Engineer: The target is the RNA polymerase subunit sigma-70 from Clostridium, possibly just one domain of it. The site is a mostly helical surface with an adjoining loop, and the binder is an antibody Fv.

The target sequence is MCAKTELLNYKNYLTEKKILLMELEYYKNDIDSIGTVNYSERVQTSGISDKTANNMFIKDKKLLEIERKINLIDFKINKIKTMLEVLSEDERTVINLLYFSESQLSTTSACMKVGMSRATFYRVKGKALKKLDRFLN

The starting design is VH: EVQLVESGGGLVQPDGSLRLSCAVSGYTYIRVYPWNWIRQAPGKGLEWVASVQTDGSTYYNPSVKGRITISRDDSKNTFYLQMNSLRAEDTAVYYCARFNTDLPSSRFDVWGQGTLVTVSS VL: DIQLTQSPSSLSASVGDRVTITCRASQSILNSWADELNWYQQKPGKAPKLLIYAAIMLRSGVPSRFSGSGSGTDFTLTISSLQPEDFATYYCQQSYSTPYTFGQGTKVEIK

The two are predicted to dock like this:
Amino acid sequence: MCAKTELLNYKNYLTEKKILLMELEYYKNDIDSIGTVNYSERVQTSGISDKTANNMFIKDKKLLEIERKINLIDFKINKIKTMLEVLSEDERTVINLLYFSESQLSTTSACMKVGMSRATFYRVKGKALKKLDRFLN
Amino acid sequence: EVQLVESGGGLVQPDGSLRLSCAVSGYTYIRVYPWNWIRQAPGKGLEWVASVQTDGSTYYNPSVKGRITISRDDSKNTFYLQMNSLRAEDTAVYYCARFNTDLPSSRFDVWGQGTLVTVSS
Amino acid sequence: DIQLTQSPSSLSASVGDRVTITCRASQSILNSWADELNWYQQKPGKAPKLLIYAAIMLRSGVPSRFSGSGSGTDFTLTISSLQPEDFATYYCQQSYSTPYTFGQGTKVEIK
Repeated sequence: MCAKTELLNYKNYLTEKKILLMELEYYKNDIDSIGTVNYSERVQTSGISDKTANNMFIKDKKLLEIERKINLIDFKINKIKTMLEVLSEDERTVINLLYFSESQLSTTSACMKVGMSRATFYRVKGKALKKLDRFLN
Repeated sequence: EVQLVESGGGLVQPDGSLRLSCAVSGYTYIRVYPWNWIRQAPGKGLEWVASVQTDGSTYYNPSVKGRITISRDDSKNTFYLQMNSLRAEDTAVYYCARFNTDLPSSRFDVWGQGTLVTVSS
Repeated sequence: DIQLTQSPSSLSASVGDRVTITCRASQSILNSWADELNWYQQKPGKAPKLLIYAAIMLRSGVPSRFSGSGSGTDFTLTISSLQPEDFATYYCQQSYSTPYTFGQGTKVEIK
């Protein structure tokens, strides 16, 4: 995978992490809600049914799976952040404008912001991507 | 289209207590972002008060540490500021804000309209 | 703690003027890949509004007459042609380390 592709994937990694965090919270609340209500009523009467215990095992496995996926996404995000440390100041500025901007910038607008000619802008971009390629399979 | 609405402000006596609420609506859940309280005394600048992170960690401005607690209730999509031992210098408009931590920097990208807390003399 | 000092504290300008506001940090706020410096606009009775993040990045929906520059400790907000709606107070803010801090503000008034 080349550096350009991995940088373009950054936004997708952020979105995937947000979705996984929402799923994690949903399943944590479902487990906590069952435990809170059922256990306070059942402390006076009897133990936990086999269906309740089996549902808790299934939900525990789901939570572990979600947590593994979050850890993998965090690794990918942190790898991108760490790779960016090899860039010079001009290279970081160009990469941030191209890949991490909230709005789409034209090349002309980006060049004006950094005070670069178009030729210099593309040369700095190319140099940055080449440096980052060394850290990718 | 994320919206933040503060409530719970008002007049309180010195050394009193107050709890502010920030209800979050739109297409987001409060666990996805860090959330913050920022205050502004009348005619003064902005002062960061407290933050709650996605993992539940909390951070406080030293000026309020020990008197103020930030918390969140993910099931209600709401977070809170519990203020105790209130002083006249705590009189301010209190804003809640979303802390966007996406690259390249962290920024307060969504704000509520604020709620006024007045600590009477 | 990181102190942010804005200059000037206030200014008077006419519509169409180029306005420049500076912010100086007491230490570098450049992280491994960007400056943790943001600019906000606040009108009386309203919440602050994010204009610029990472020193140079324009927030979506903010007019292109606003621009940010600088790195490390010295930062500048520029309004290339002041409009009537731009009369407000402007704050810089750092997200490099807690406690997060704001500059004291720069009030831009009509001349």

Analyst: Every structure and change in binding here is computed rather than measured. H: and L: mark the binder's heavy and light chains, each numbered sequentially, and target residues have no prefix. Each design is compared with the parent sequence, the best so far.

Engineer: Take arginine in place of H:Asp102 and asparagine in place of H:Leu103, both in CDR-H3. The aspartate touches Leu14. The leucine rests against Tyr10, Lys81 and Phe100, with a backbone hydrogen bond to Tyr10. Would these mutations favor binding?

Analyst: No, they are predicted to disfavor it strongly. No reliable pose emerges, so contacts cannot explain the loss.

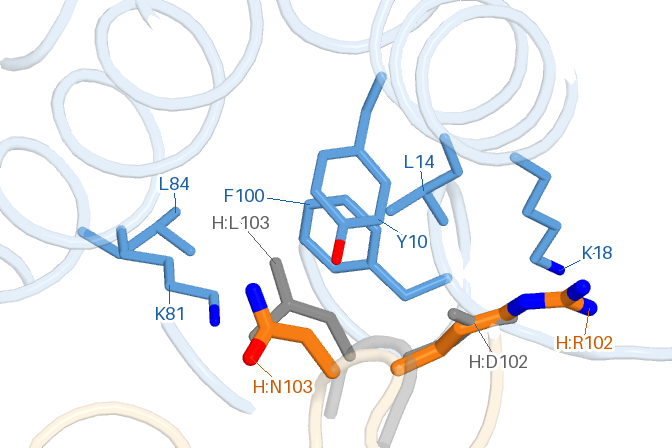
Arginine in place of H:Asp102 and asparagine in place of H:Leu103 are overlaid on the parent pose near Tyr10, Leu14 and Phe100, with old side chains gray, new ones orange and target residues blue. Throughout, dashed lines are the polar contacts of just the one model drawn; only those that persist from model to model count as bonds in the text.

Engineer: Pair asparagine in place of H:Leu103 with alanine in place of L:Ser32, a CDR-L1 residue that touches Glu85 and makes a backbone hydrogen bond to Arg92. Would affinity rise?

Analyst: No, predicted affinity falls sharply, again without a dependable pose. Suspicion falls on the shared mutation, which puts a polar amide where leucine meets aromatic rings.

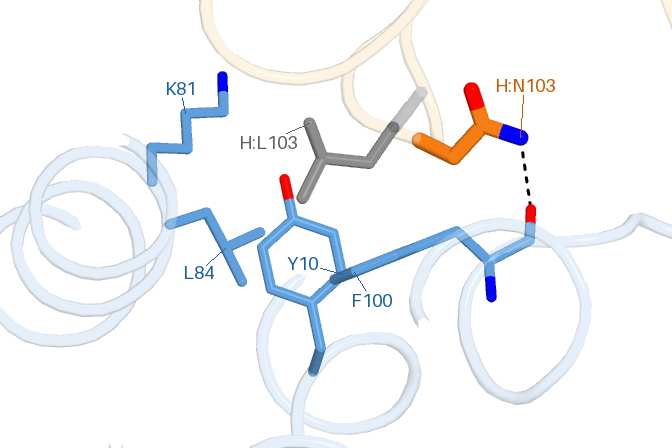
Asparagine in place of H:Leu103 is shown with Tyr10, Lys81, Leu84 and Phe100.

Engineer: Consider glycine in place of L:Leu30, which grazes Arg92 from CDR-L1, and threonine in place of L:Tyr53, a framework residue that lies against Glu102 and hydrogen-bonds to its backbone. Is that a downgrade?

Analyst: No, it is predicted to be a lateral move, and the parent sequence stays. Neither new residue holds a lasting contact. H:Pro104 now reaches Phe100 and L:Asn31 gains a backbone hydrogen bond to Arg92, which may compensate, although L:Asp35 comes near the like-charged Glu89.

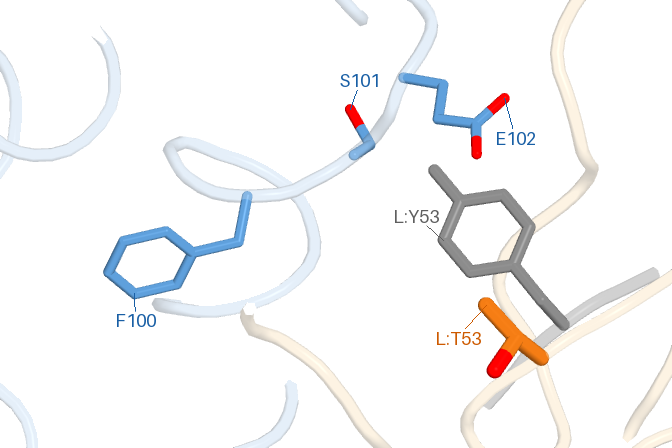
Threonine in place of L:Tyr53 is shown with Phe100, Ser101 and Glu102.

Engineer: What about isoleucine in place of H:Arg31 and glutamine in place of H:Thr101? The CDR-H1 arginine forms a salt bridge with Glu25 but sits near the positive Lys28, while the CDR-H3 threonine has no stable contact. Is binding favored?

Analyst: Yes, predicted binding improves, and this becomes the parent sequence. Isoleucine leans on Leu21, and glutamine just brushes Lys81. Hydrophobic contact and less repulsion may outweigh the lost salt bridge, though neither mutation can be credited alone.

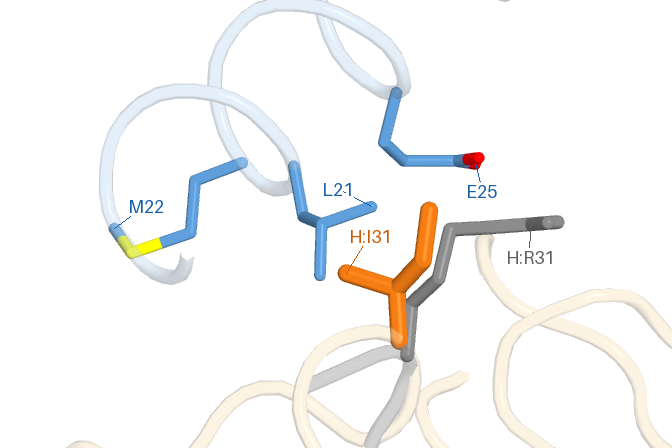
Isoleucine in place of H:Arg31 is shown with Leu21, Met22 and Glu25.

Engineer: Try asparagine in place of H:Leu103, which now also touches Leu84, with leucine in place of H:Pro104, which rests on Asn96. Would that boost affinity?

Analyst: No, computed affinity goes down. Asparagine touches Phe100 and hydrogen-bonds to its backbone, the new leucine takes over Tyr10, Lys81, Leu84 and Phe100, and H:Asp102 gains a salt bridge with Lys18. Refilling that patch may explain why the loss is milder than with the earlier asparagine designs.

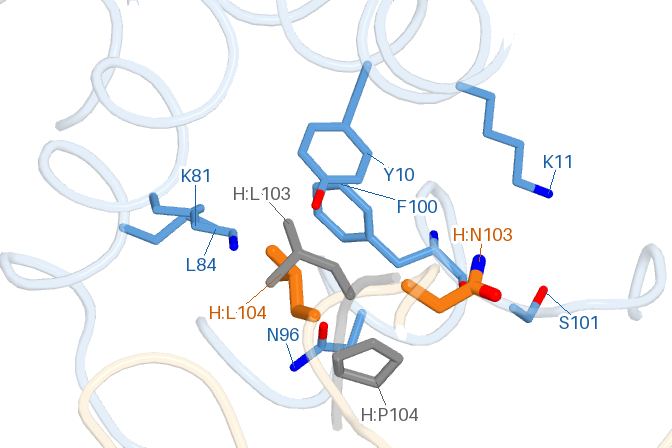
Asparagine in place of H:Leu103 and leucine in place of H:Pro104 appear with Tyr10, Leu84, Asn96 and Phe100.

Engineer: Suppose proline goes in place of H:Asp102, beside Leu14, and isoleucine in place of H:Leu103, on the patch around Tyr10. Is this a step down?

Analyst: Yes, a large predicted one, with no trustworthy pose. Proline restricts the backbone and isoleucine branches closer to it than leucine does, so either might distort the loop's fit.

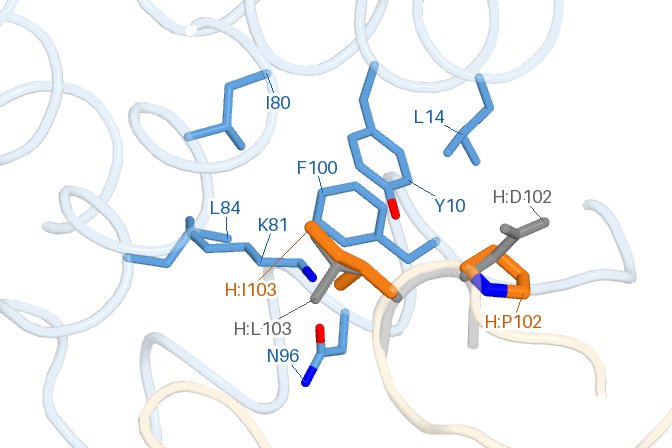
Proline in place of H:Asp102 and isoleucine in place of H:Leu103 appear with Tyr10, Leu14, Leu84 and Phe100.

Engineer: Take isoleucine in place of L:Leu30, which skims Arg92, and aspartate in place of L:Tyr53, the partner of Glu102. Would they favor binding?

Analyst: No, modelled binding is much weaker. Isoleucine settles against Arg92, H:Asp102 pairs with Lys18 and H:Pro104 reaches Phe100, but the new aspartate holds no contact and H:Arg107 loses its salt bridge with Glu102. Since threonine is tolerated here, repulsion from Glu102 is a likelier cause than the missing ring.

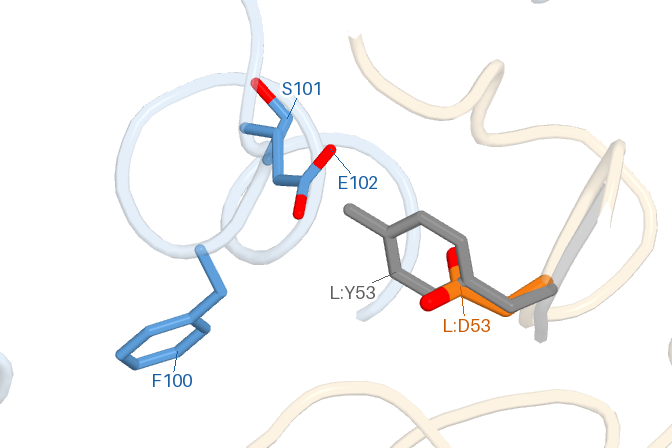
Aspartate in place of L:Tyr53 is shown with Phe100, Ser101 and Glu102.

Engineer: Now put tyrosine in place of H:Ile31, which touches Leu21, and glutamate in place of H:Asp102, which touches Leu14. Does affinity increase?

Analyst: Yes, predicted affinity goes up, and both mutations join the parent sequence. Tyrosine spans Leu21, Met22 and Glu25, while glutamate keeps Leu14 and adds a salt bridge with Lys18. The broader ring and the longer acid may both help.

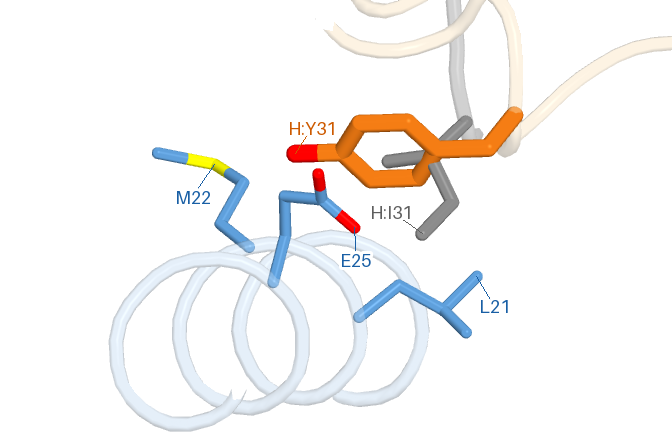
Tyrosine in place of H:Ile31 is shown with Leu21, Met22 and Glu25.

Engineer: Consider arginine in place of H:Tyr33, which lies against Lys18 and hydrogen-bonds to it from CDR-H1, with valine in place of H:Leu103 on the Tyr10 patch. Should that count as a downgrade?

Analyst: Yes, a severe one by prediction, and the pose is uncertain. Arginine could repel Lys18, and valine may be too short for the patch.

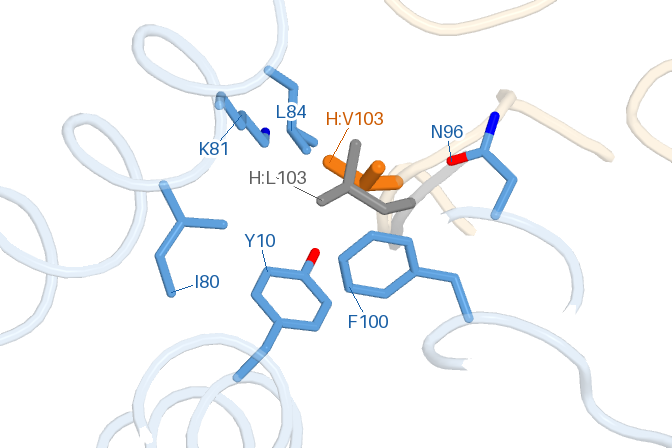
Valine in place of H:Leu103 is overlaid on the parent pose near Tyr10, Lys81, Leu84 and Phe100.

Engineer: What about alanine in place of L:Ser32 and tyrosine in place of L:Trp33? The serine contacts Glu85 and Arg92, and the tryptophan touches Lys81 with a backbone hydrogen bond to Asn96. Is binding favored?

Analyst: Yes, it is expected to strengthen, and both are carried forward. Alanine keeps the serine's contacts, so the hydroxyl seems dispensable. Tyrosine keeps the tryptophan's, adds packing with Leu84 and Glu85, and hydrogen-bonds to Glu85. A smaller ring with a polar tip plausibly suits this mixed surface.

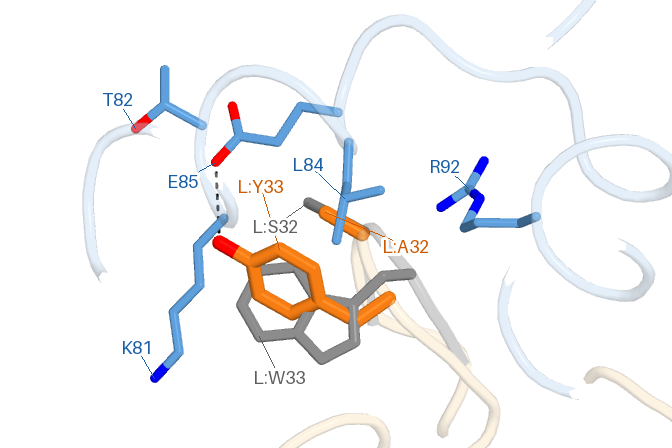
Alanine in place of L:Ser32 and tyrosine in place of L:Trp33 appear with Lys81, Leu84, Glu85 and Arg92.

Engineer: Try glutamine in place of H:Pro104, which rests on Asn96, and lysine in place of L:Tyr53, which holds Glu102. Would that boost affinity?

Analyst: No, computed affinity drops steeply, although lysine might seem to suit a glutamate. With no credible pose, the cause is unclear; losing proline's rigidity is one possibility.

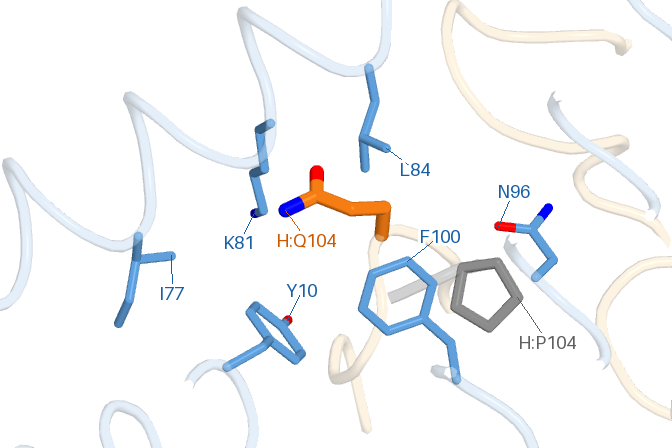
Glutamine in place of H:Pro104 is overlaid on the parent pose near Tyr10, Asn96 and Phe100.

Engineer: Suppose aspartate goes in place of H:Tyr33, the partner of Lys18, and tyrosine in place of H:Leu103, on the Tyr10 patch. Is this a downgrade?

Analyst: Yes, the predicted loss is large. The new tyrosine contacts Tyr10, Leu84, Phe100 and Asn96, hydrogen-bonding to the last, but aspartate finds no steady partner. The binder shifts, so H:Tyr31 leaves Leu21, H:Val32 leaves Lys18 and H:Glu102 loses its salt bridge. Added bulk in one loop and a missing ring in the other may unseat it.

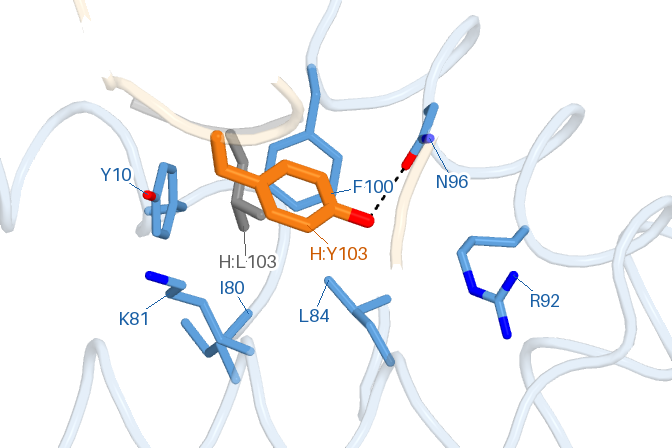
Tyrosine in place of H:Leu103 is shown with Tyr10, Leu84, Asn96 and Phe100.

Engineer: Take methionine in place of H:Glu102, which engages Leu14 and Lys18, and lysine in place of L:Ala32, which contacts Glu85 and Arg92. Would they favor binding?

Analyst: No, they are predicted to disfavor it. The binder docks differently, with methionine against Asn96 and Phe100 and the lysine making a backbone hydrogen bond to Lys18. Losing the salt bridge may remove an anchor.

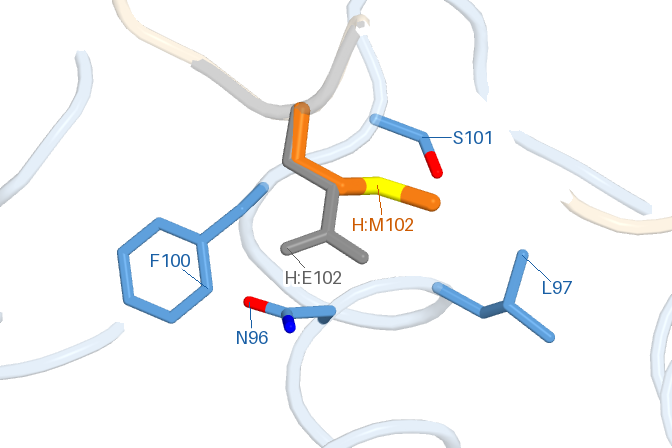
Methionine in place of H:Glu102 appears with Asn96, Leu97 and Phe100, with the parent overlaid on the new pose.

Engineer: Now put serine in place of H:Leu103, on the Tyr10 patch, and aspartate in place of L:Asn31, which grazes Arg92. Does affinity rise?

Analyst: No, expected affinity falls a long way, and no pose is convincing. Serine is probably too small and polar for the patch, whatever an acid near Arg92 offers.

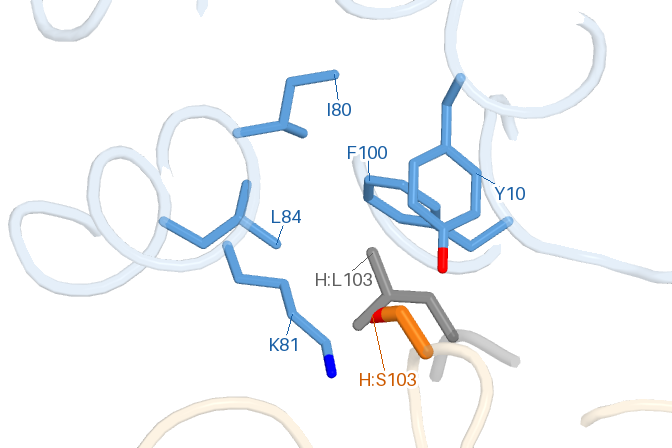
Serine in place of H:Leu103 is shown with Tyr10, Lys81, Leu84 and Phe100.

Engineer: Consider lysine in place of H:Tyr31, which covers Leu21, Met22 and Glu25, and aspartate in place of H:Val32, which touches Lys18 and Leu21. Is that a step down?

Analyst: Yes, a big predicted one. Neither new residue keeps hold of the target, the pose shifts, H:Tyr29 leaves Met22, and H:Asp74 moves away from the like-charged Glu25. Despite its charges, this helix seems to reward nonpolar packing.

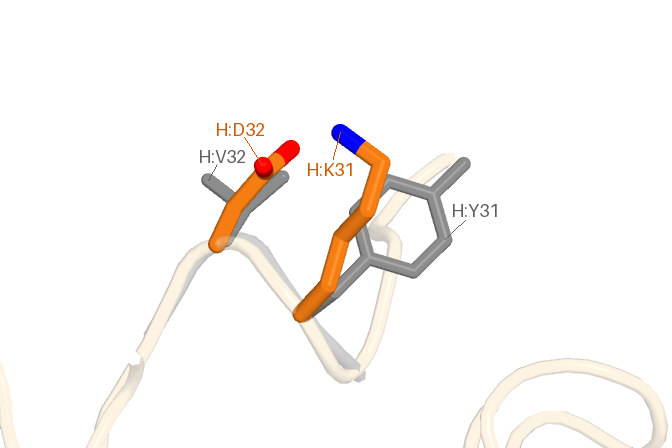
Lysine in place of H:Tyr31 and aspartate in place of H:Val32 are shown with the parent overlaid on the new pose.

Engineer: Which design is best overall?

Analyst: The one carrying H:Tyr31, H:Gln101, H:Glu102, L:Ala32 and L:Tyr33. It is predicted to bind far better than the start, with moderate confidence in the modelled interface.

Its sequence is VH: EVQLVESGGGLVQPDGSLRLSCAVSGYTYIYVYPWNWIRQAPGKGLEWVASVQTDGSTYYNPSVKGRITISRDDSKNTFYLQMNSLRAEDTAVYYCARFNQELPSSRFDVWGQGTLVTVSS VL: DIQLTQSPSSLSASVGDRVTITCRASQSILNAYADELNWYQQKPGKAPKLLIYAAIMLRSGVPSRFSGSGSGTDFTLTISSLQPEDFATYYCQQSYSTPYTFGQGTKVEIK

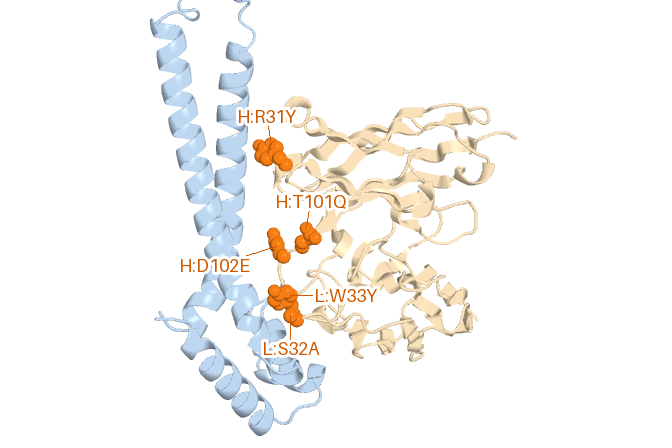
The whole final complex shows the target in pale blue, the binder in pale orange and the side chains that differ from the start as orange spheres.

Engineer: What does this target want from a binder?

Analyst: The predictions favor H:Leu103 against Tyr10, Lys81, Leu84 and Phe100, flanked by H:Pro104 on Asn96 and a long acid, H:Glu102, reaching Lys18. Along the helix from Lys18 to Glu25, they favor aromatic or nonpolar side chains: H:Tyr29, H:Tyr31, H:Val32 and H:Tyr33. In the light chain, they favor a small L:Ala32 beside L:Tyr33, whose ring packs while it hydrogen-bonds to Glu85. The unchanged L:Ile56 and L:Met57 cover Leu97.

They argue against charged replacements at heavy positions 31 to 33, an acid in place of L:Tyr53 near Glu102, and any tested replacement of H:Leu103, even a hydrophobic one. Because the mutations all come in pairs, each single-position preference remains an inference.